# Nanobody variants against a YheU family protein

The target was a YheU family protein from Gammaproteobacteria.

Target sequence: MSGRFVEVPHRMLPGETLDALLEAFVTRQGYDTTDTGDGMRGWVGQLKRQLERGELVIAHDLETETTEVMTLTQWRAFGRDLADDEEG

Starting nanobody, numbered sequentially along the chain: QVQLQESGGGLVQPGGSLRLSCAASGFTYIVILDYWVRQAPEKGLEWVSVIFADGGETYYADSVKGRFTVSRDNAKNTLYLQMNSLKPEDAAQYYCAKLVNLPGYSLQHVRGQGTQVTVSS

Predicted complex (target, then binder):
């Protein structure tokens, strides 16, 4: 748990569902996936390896009710931002 | 399609108890998460409790920990929230929600229409 986020283990998702999430992530990052055909597949393959190594997290935001892919660094930063706000 | 219906809300005195139910119908597929959120007037959604489908691990928001208990009855396809020691701050519309994976579809998020909990002396 990181505040309002919960991790969805990637192994709970069927391959088609996982592919769709990773493709959306690639598109959101603005990576060049021009009509070569290998760009999207190549990026998705790299992201799958990062999931397997724990460098990416699939997170569900319980309050906006959305599911997104994020880096482990982003995941930890959400937890740290909440902890760093000490003004009463 | 998956449909959720909450029930069990109502008016209760401070310190009282309620049990909310969430009946699911029309869905046949893999549950990832079940959870409860609530919304008080002029506030955003606040998560309350989560139960995972794999192994039944549960989590609670700090504001309700020790007072609320989430559970699931798979035979009845029903999610529950037992709420004890209710406070005026708990008054809200309570919603159950599911994150599910349907065959041939991606992840689907479903939320019910909600049930009102009012706490007054």
């Amino acid at each position: 748990m990181s505040g309002r986020f919960v991790e969805v283990p990637h192994r709970m998702l069927p391959g088609e569902t996982l592919d769709a999430l990773l493709e959306a992530f690639v598109t959101r990052q603005g990576y060049d996936t021009t009509d070569t055909g290998d760009g999207m597949r190549g990026w998705v393959g790299q992201l799958k390896r990062q999931l397997e190594r724990g460098e990416l997290v699939i997170a569900h935001d319980l309050e906006t009710e959305t599911t997104e892919v994020m880096t482990l660094t982003q995941w930890r930063a959400f937890g740290r931002d909440l902890a760093d706000d000490e003004e009463g | 399609q998956v449909q959720l219906q909450e029930s069990g809300g109502g008016l209760v005195q401070p310190g009282g108890s309620l049990r909310l139910s969430c009946a699911a119908s029309g869905f046949t597929y893999i549950v990832i998460l079940d959870y409860w959120v609530r919304q008080a007037p002029e506030k955003g959604l606040e998560w309350v409790s989560v139960i995972f489908a794999d192994g039944g691990e549960t989590y609670y928001a700090d504001s309700v920990k020790g007072r609320f208990t989430v559970s699931r009855d798979n035979a009845k396809n029903t999610l529950y929230l037992q709420m004890n020691s209710l406070k005026p701050e708990d008054a809200a519309q309570y919603y159950c929600a599911k994150l599910v994976n349907l065959p041939g579809y991606s992840l689907q998020h479903v939320r019910g229409q909600g049930t009102q909990v009012t706490v007054s002396s």

All structures and binding effects described here were predicted by computation, and none was measured.

## 1. Valine in place of Asp54

Valine in place of Asp54, in the binder's CDR2, was predicted to be tolerated, with no clear gain. The aspartate had rested against target Met12, whereas valine only grazed it. Neither that contact nor the negative charge seemed essential. The starting design remained the parent sequence.

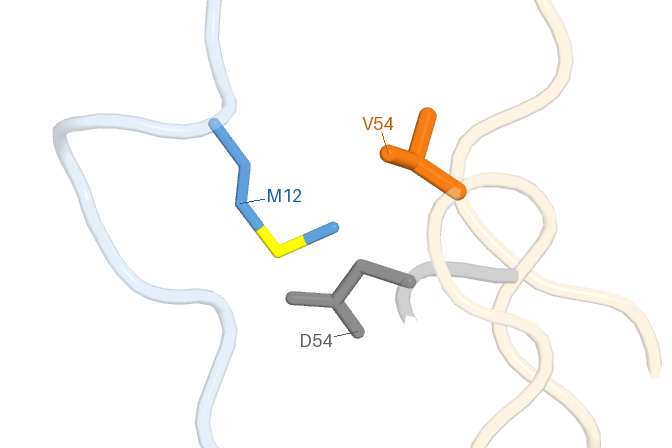
Valine in place of Asp54 near target Met12, with the old side chain gray, the new one orange and the target blue. Only one of the repeated predictions is pictured each time, with dashes for its possible hydrogen bonds; only those that persist from model to model count as bonds in the text.

## 2. Tryptophan in place of Asp54, tyrosine in place of His109

With tryptophan in place of Asp54 and tyrosine in place of CDR3 His109, the modelled interface deteriorated. Tryptophan reached target Arg11 as well as Met12, while tyrosine kept histidine's packing against target Glu65 and added a hydrogen bond to it. These extra contacts did not explain the decline, and neither edit could be blamed alone. Both were dropped.

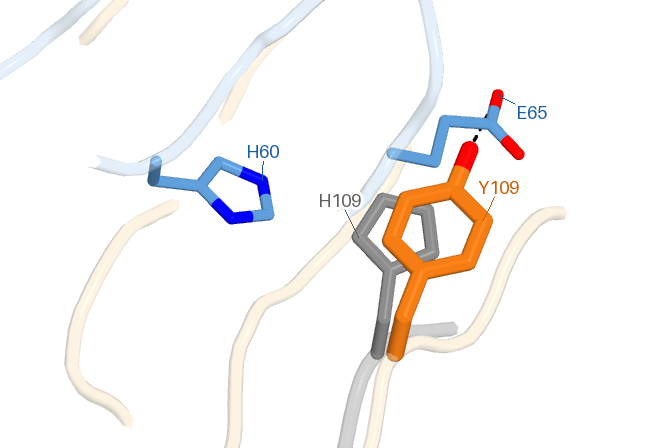
Tyrosine in place of His109, with target His60 and Glu65.

## 3. Aspartate in place of Ile32, lysine in place of Tyr59

Aspartate in place of CDR1 Ile32, together with lysine in place of CDR2 Tyr59, was expected to hurt. Position 32 lost its contact with target Leu13, and lysine merely brushed target Phe5, where tyrosine had lacked a stable partner. Binder Val50 also left target Leu62, although binder Tyr105 and Leu107 gained target Ala20 and Leu21, respectively. A charge beside a hydrophobic patch was a plausible cause, but was not tested alone. The parent sequence was retained.

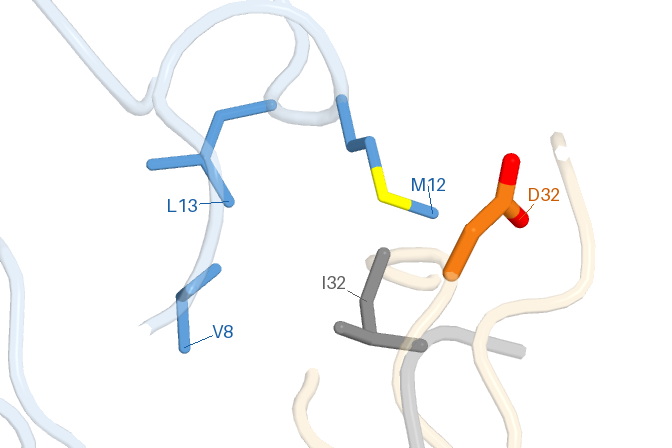
Aspartate in place of Ile32, with target Val8, Met12 and Leu13.

## 4. Valine in place of Ile32

Valine in place of Ile32 left the modelled interface about as favorable as before. The shorter side chain lay against target Met12 instead of Leu13, apparently exchanging one hydrophobic contact for a comparable one. The edit was not carried forward.

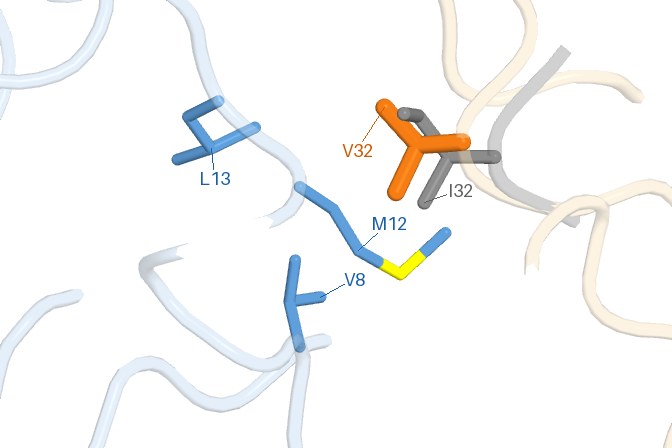
Valine in place of Ile32, with target Val8, Met12 and Leu13.

## 5. Tryptophan in place of Leu107

In CDR3, tryptophan in place of Leu107 was predicted to be damaging. Leucine had packed against target Thr17 and Thr67, and tryptophan kept both while extending to target Leu21. The contacts gave no clear reason for the result, though the rigid indole may have fitted less comfortably than an aliphatic chain. Leucine stayed.

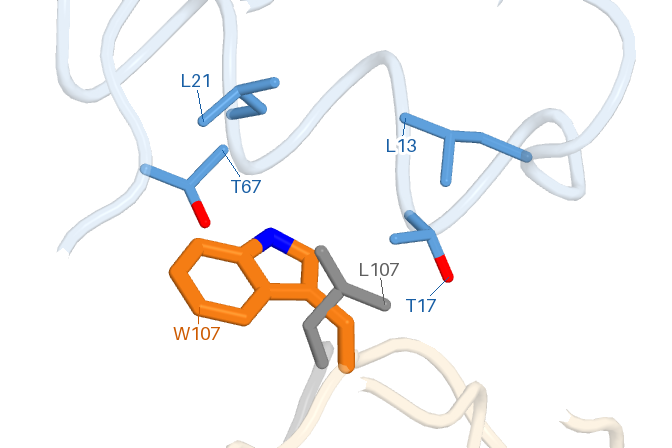
Tryptophan in place of Leu107, with target Leu13, Thr17, Leu21 and Thr67.

## 6. Tryptophan in place of Leu99

Tryptophan in place of Leu99, also in CDR3, was expected to hurt. Leucine had contacted target His60, and the larger ring added target Val8 and Thr67. However, binder Tyr35 lost both its hydrogen bond and its packing with His60, and binder Leu107 lost Thr67. The tryptophan probably gained its contacts by crowding out its neighbors, and the candidate was set aside.

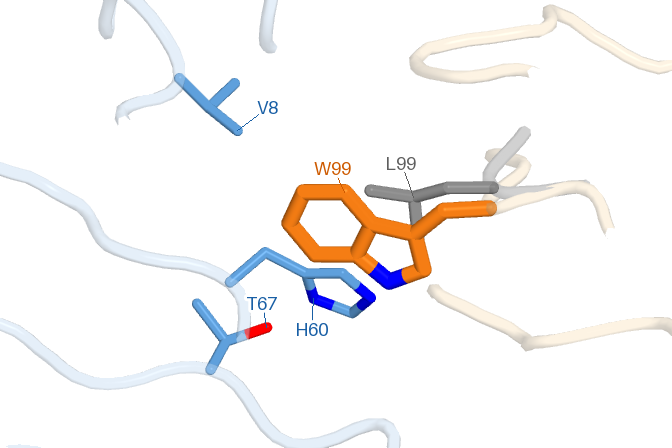
Tryptophan in place of Leu99, with target Val8, His60 and Thr67.

## 7. Leucine in place of Asn101

With leucine in place of CDR3 Asn101, the modelled interface improved. Asparagine had touched target Pro14 and formed a hydrogen bond with target Thr17. Leucine packed against both, and binder Tyr105 gained a backbone hydrogen bond to Thr17. A nonpolar side chain likely suited the proline ring and threonine methyl group, and cost less to remove from water than an amide. This candidate became the parent sequence.

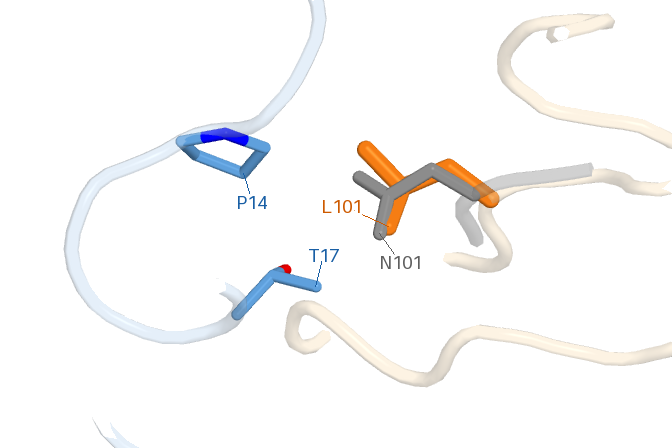
Leucine in place of Asn101, with target Pro14 and Thr17.

## 8. Threonine in place of Val31, methionine in place of Phe52

Threonine in place of CDR1 Val31 and methionine in place of CDR2 Phe52 were jointly predicted to be advantageous. Valine had made no lasting contact, and threonine only skimmed target Met12. Phenylalanine had covered target Val6, Glu7 and Pro9, of which methionine kept Val6. A more flexible side chain at 52 or a more polar one at 31 might have helped, but their effects could not be separated. Both entered the parent sequence.

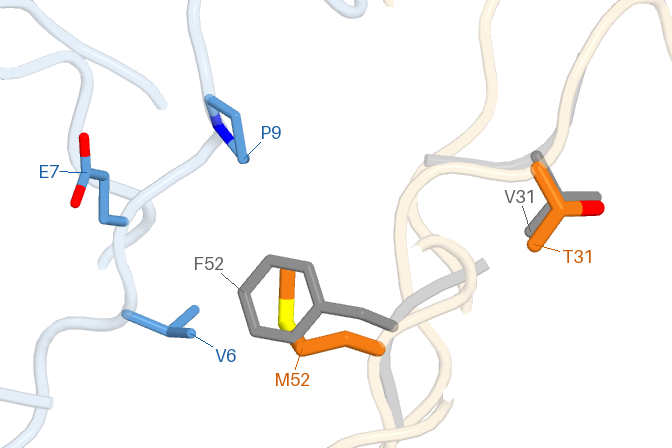
Methionine in place of Phe52 and threonine in place of Val31, with target Val6, Glu7 and Pro9.

## 9. Asparagine in place of Gly55

Asparagine in place of Gly55, in CDR2, was expected to help. Neither residue contacted the target consistently, and binder Met52 lost its packing against target Val6, so the contacts did not account for the gain. An effect on loop conformation was one possibility. The edit joined the parent sequence.

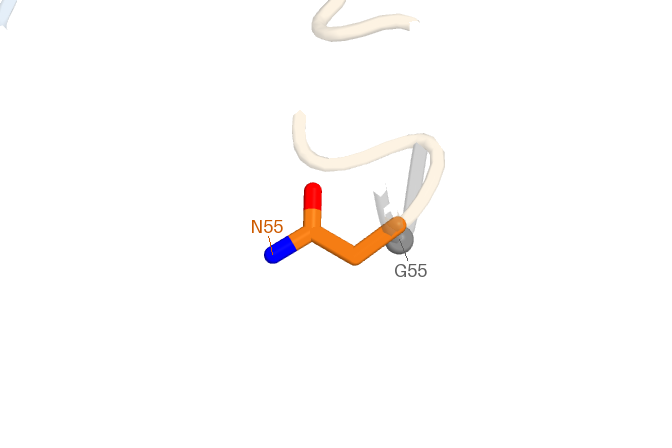
Asparagine in place of Gly55, with no target residue close enough to be drawn.

## 10. Alanine in place of Leu33

With alanine in place of CDR1 Leu33, the modelled interface deteriorated sharply. Leucine had only lightly touched target Val6, Val8 and His60, yet alanine lost these contacts and the binder shifted position. Binder Ile32 left target Leu13, and binder Tyr35 gave up target His60 for a hydrogen bond to Glu65. New packing of binder Trp47 and Met52 against target Gly3 and Val6, respectively, did not compensate. Leu33, which was kept, probably braced the residues around it.

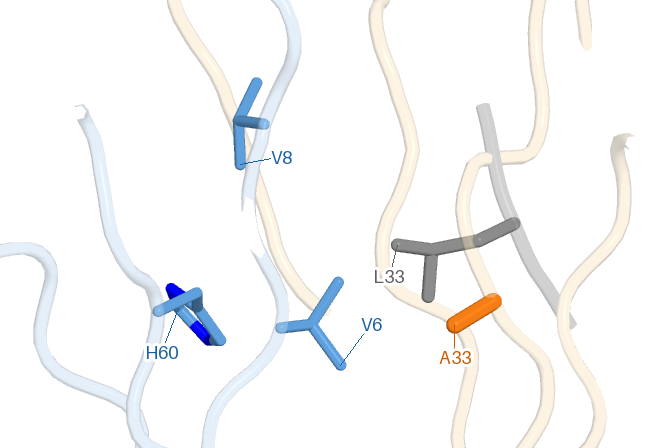
Alanine in place of Leu33, with target Val6, Val8 and His60.

## 11. Valine in place of Tyr59, glutamate in place of His109

Valine in place of Tyr59, combined with glutamate in place of His109, was predicted to be severely damaging. Valine preserved the contact with target Met1. Glutamate lost histidine's packing against target His60, stayed against Glu65 and formed a hydrogen bond with Thr67. Binder Ile32 and Leu107 both lost target Leu13, while binder Leu33 settled against target Val6 and His60. Repulsion between the two glutamates was a reasonable suspicion, though the paired edit prevented attribution. Neither was kept.

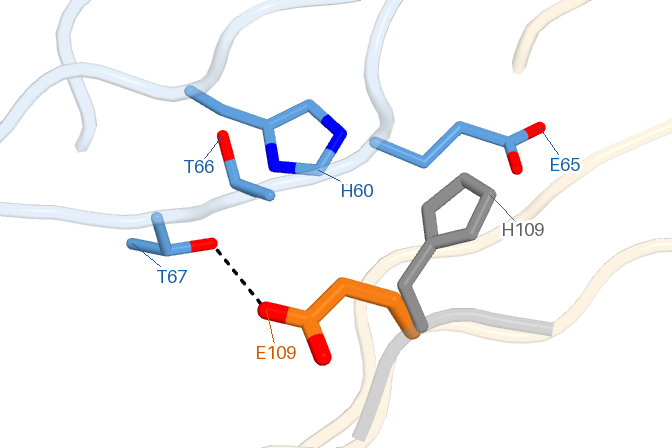
Glutamate in place of His109, with target His60, Glu65, Thr66 and Thr67.

## 12. Asparagine in place of Leu101

Asparagine in place of Leu101, a return to the starting residue, was expected to hurt. Its hydrogen bond to target Thr17 returned and contact with Pro14 persisted, but binder Leu107 lost target Leu13. As in candidate 7, hydrophobic packing here appeared to be worth more than the hydrogen bond. The parent sequence kept leucine.

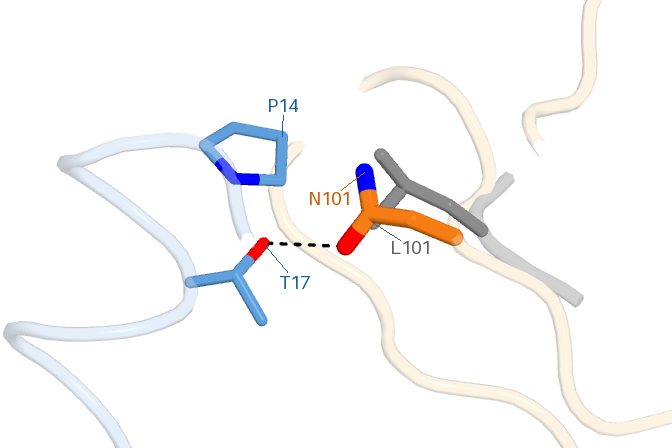
Asparagine in place of Leu101, with target Pro14 and Thr17.

## 13. Alanine in place of Val50

Alanine in place of CDR2 Val50 made the modelled interface deteriorate. Valine had sat against target Leu62, which alanine could scarcely reach. Closer packing of binder Leu33 with target Val6 and His60 did not offset what was probably a gap at a hydrophobic contact. Valine was retained.

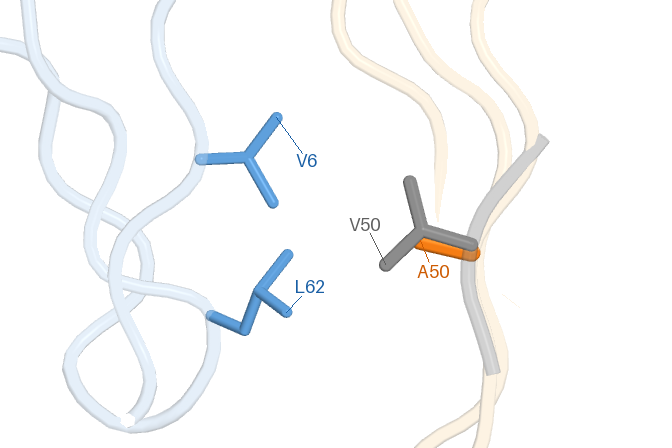
Alanine in place of Val50, with target Val6 and Leu62.

## 14. Histidine in place of Tyr105

Histidine in place of CDR3 Tyr105 was predicted to be tolerated, with little change either way. It preserved the packing against target Pro14 and Glu16 and the backbone hydrogen bond to Thr17. An added hydrogen bond to Glu16 brought no evident benefit, perhaps because water competed for the same groups. The parent sequence was unchanged.

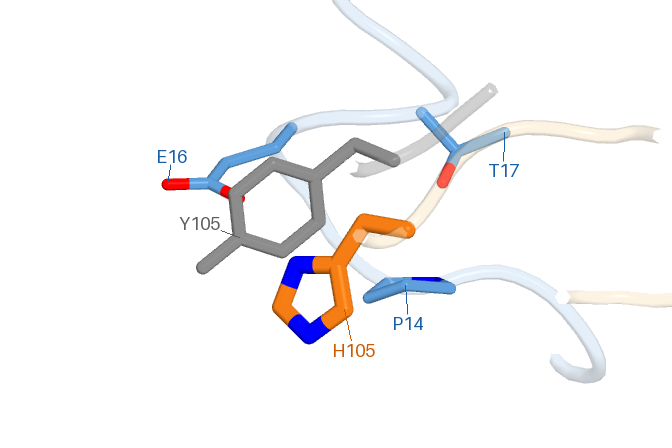
Histidine in place of Tyr105, with target Pro14, Glu16 and Thr17.

## 15. Glutamate in place of Tyr35

Glutamate in place of CDR1 Tyr35 was predicted to be damaging. It kept a hydrogen bond to target His60, but lost the ring's packing against His60 and Leu62 and brought a negative charge near target Glu65. Binder framework residue Trp47 also lost target Arg4 and Glu63, although binder Leu33 and Leu101 gained some packing. Lost aromatic surface and charge repulsion probably both contributed, and the edit was discarded.

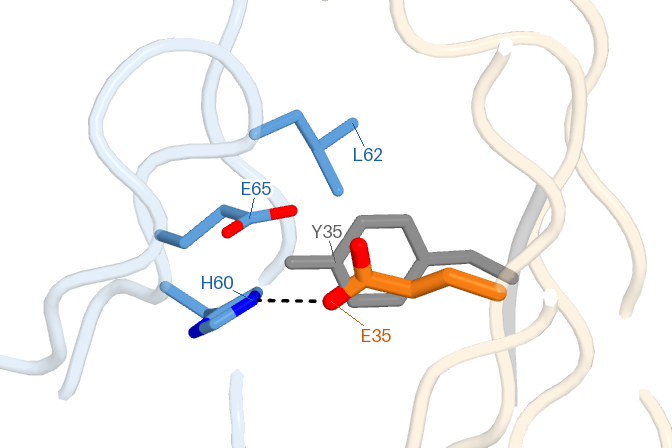
Glutamate in place of Tyr35, with target His60, Leu62 and Glu65.

## 16. Proline in place of Leu99

Proline in place of Leu99 was expected to hurt badly. Leucine had rested on target His60, but with proline the binder could not be placed reliably on the target, leaving no contacts to interpret. Proline restricts the backbone and lacks an amide hydrogen, so it may have distorted the base of CDR3. The candidate was not taken further.

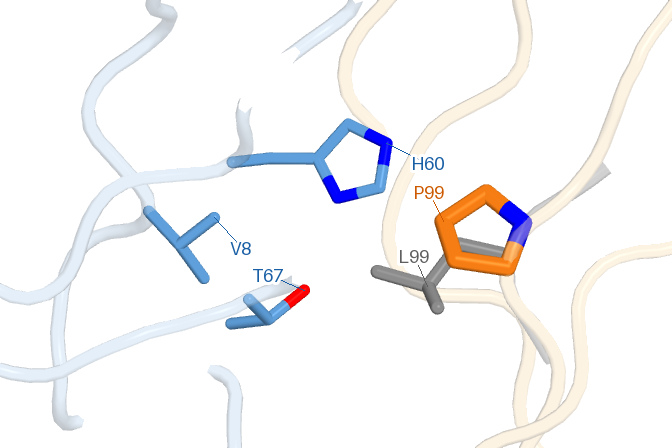
Proline in place of Leu99, with target Val8, His60 and Thr67.

## 17. Leucine in place of Ile32, phenylalanine in place of Tyr59

With leucine in place of Ile32 and phenylalanine in place of Tyr59, the modelled interface deteriorated. Leucine kept target Met12 and Leu13 but lost Val8, while phenylalanine still touched target Met1. Binder Leu107 lost target Leu13, even as binder Leu33 and Met52 gained packing. Altered branching at position 32 may have mattered, but the missing hydroxyl at 59 could not be excluded. Both edits were dropped.

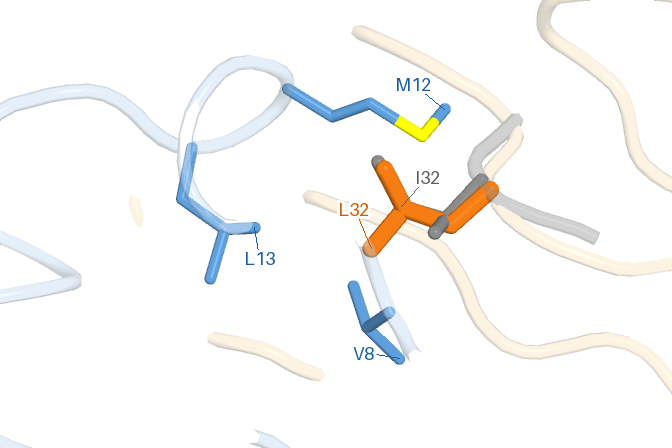
Leucine in place of Ile32, with target Val8, Met12 and Leu13.

## What the predictions favored

Candidate 9 ranked best overall, carrying Thr31, Met52, Asn55 and Leu101. Its interface was modelled with confidence and was greatly improved over that of the starting design.

Final sequence: QVQLQESGGGLVQPGGSLRLSCAASGFTYITILDYWVRQAPEKGLEWVSVIMADNGETYYADSVKGRFTVSRDNAKNTLYLQMNSLKPEDAAQYYCAKLVLLPGYSLQHVRGQGTQVTVSS

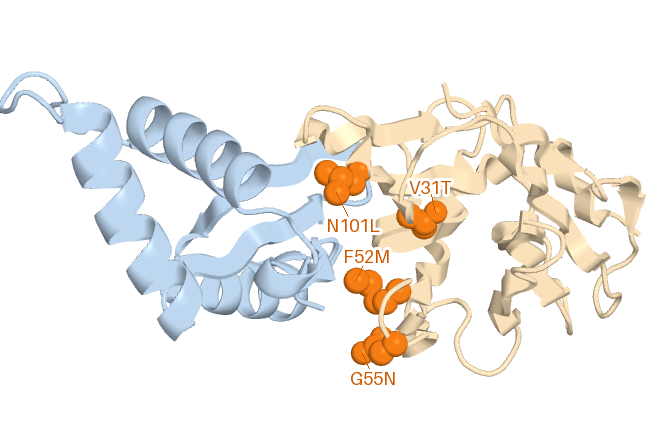
The final complex, with the target pale blue, the binder pale orange and the side chains that differ from the start as orange spheres.

The predictions favored aromatic and medium-sized aliphatic side chains around target His60 and Leu62. Binder Tyr35 supplied a ring and a hydrogen bond, Val50 and Leu99 supplied packing, and Leu33 seemed to support the arrangement despite little direct contact. Binder Trp47 spanned target Met1, Arg4, Leu62 and Glu63, though it was never varied.

Along the target's stretch from Val8 to Leu21, the favored binder residues were mostly hydrophobic: isoleucine or valine at 32, and leucine at 101 and 107. Position 105 accepted tyrosine or histidine, and 54 accepted aspartate or valine. Beside target Glu65, the best candidate retained binder His109 and a salt bridge from the unedited framework residue Arg111.

The predictions argued against shrinking binder Leu33 or Val50 to alanine, placing tryptophan at 99 or 107, and putting proline at 99. They also disfavored acidic side chains near target Glu65 or Leu13, although the evidence at binder positions 109 and 32 came from paired edits. Overall, they favored side chains that fitted alongside their neighbors over those that simply added bulk or another hydrogen bond.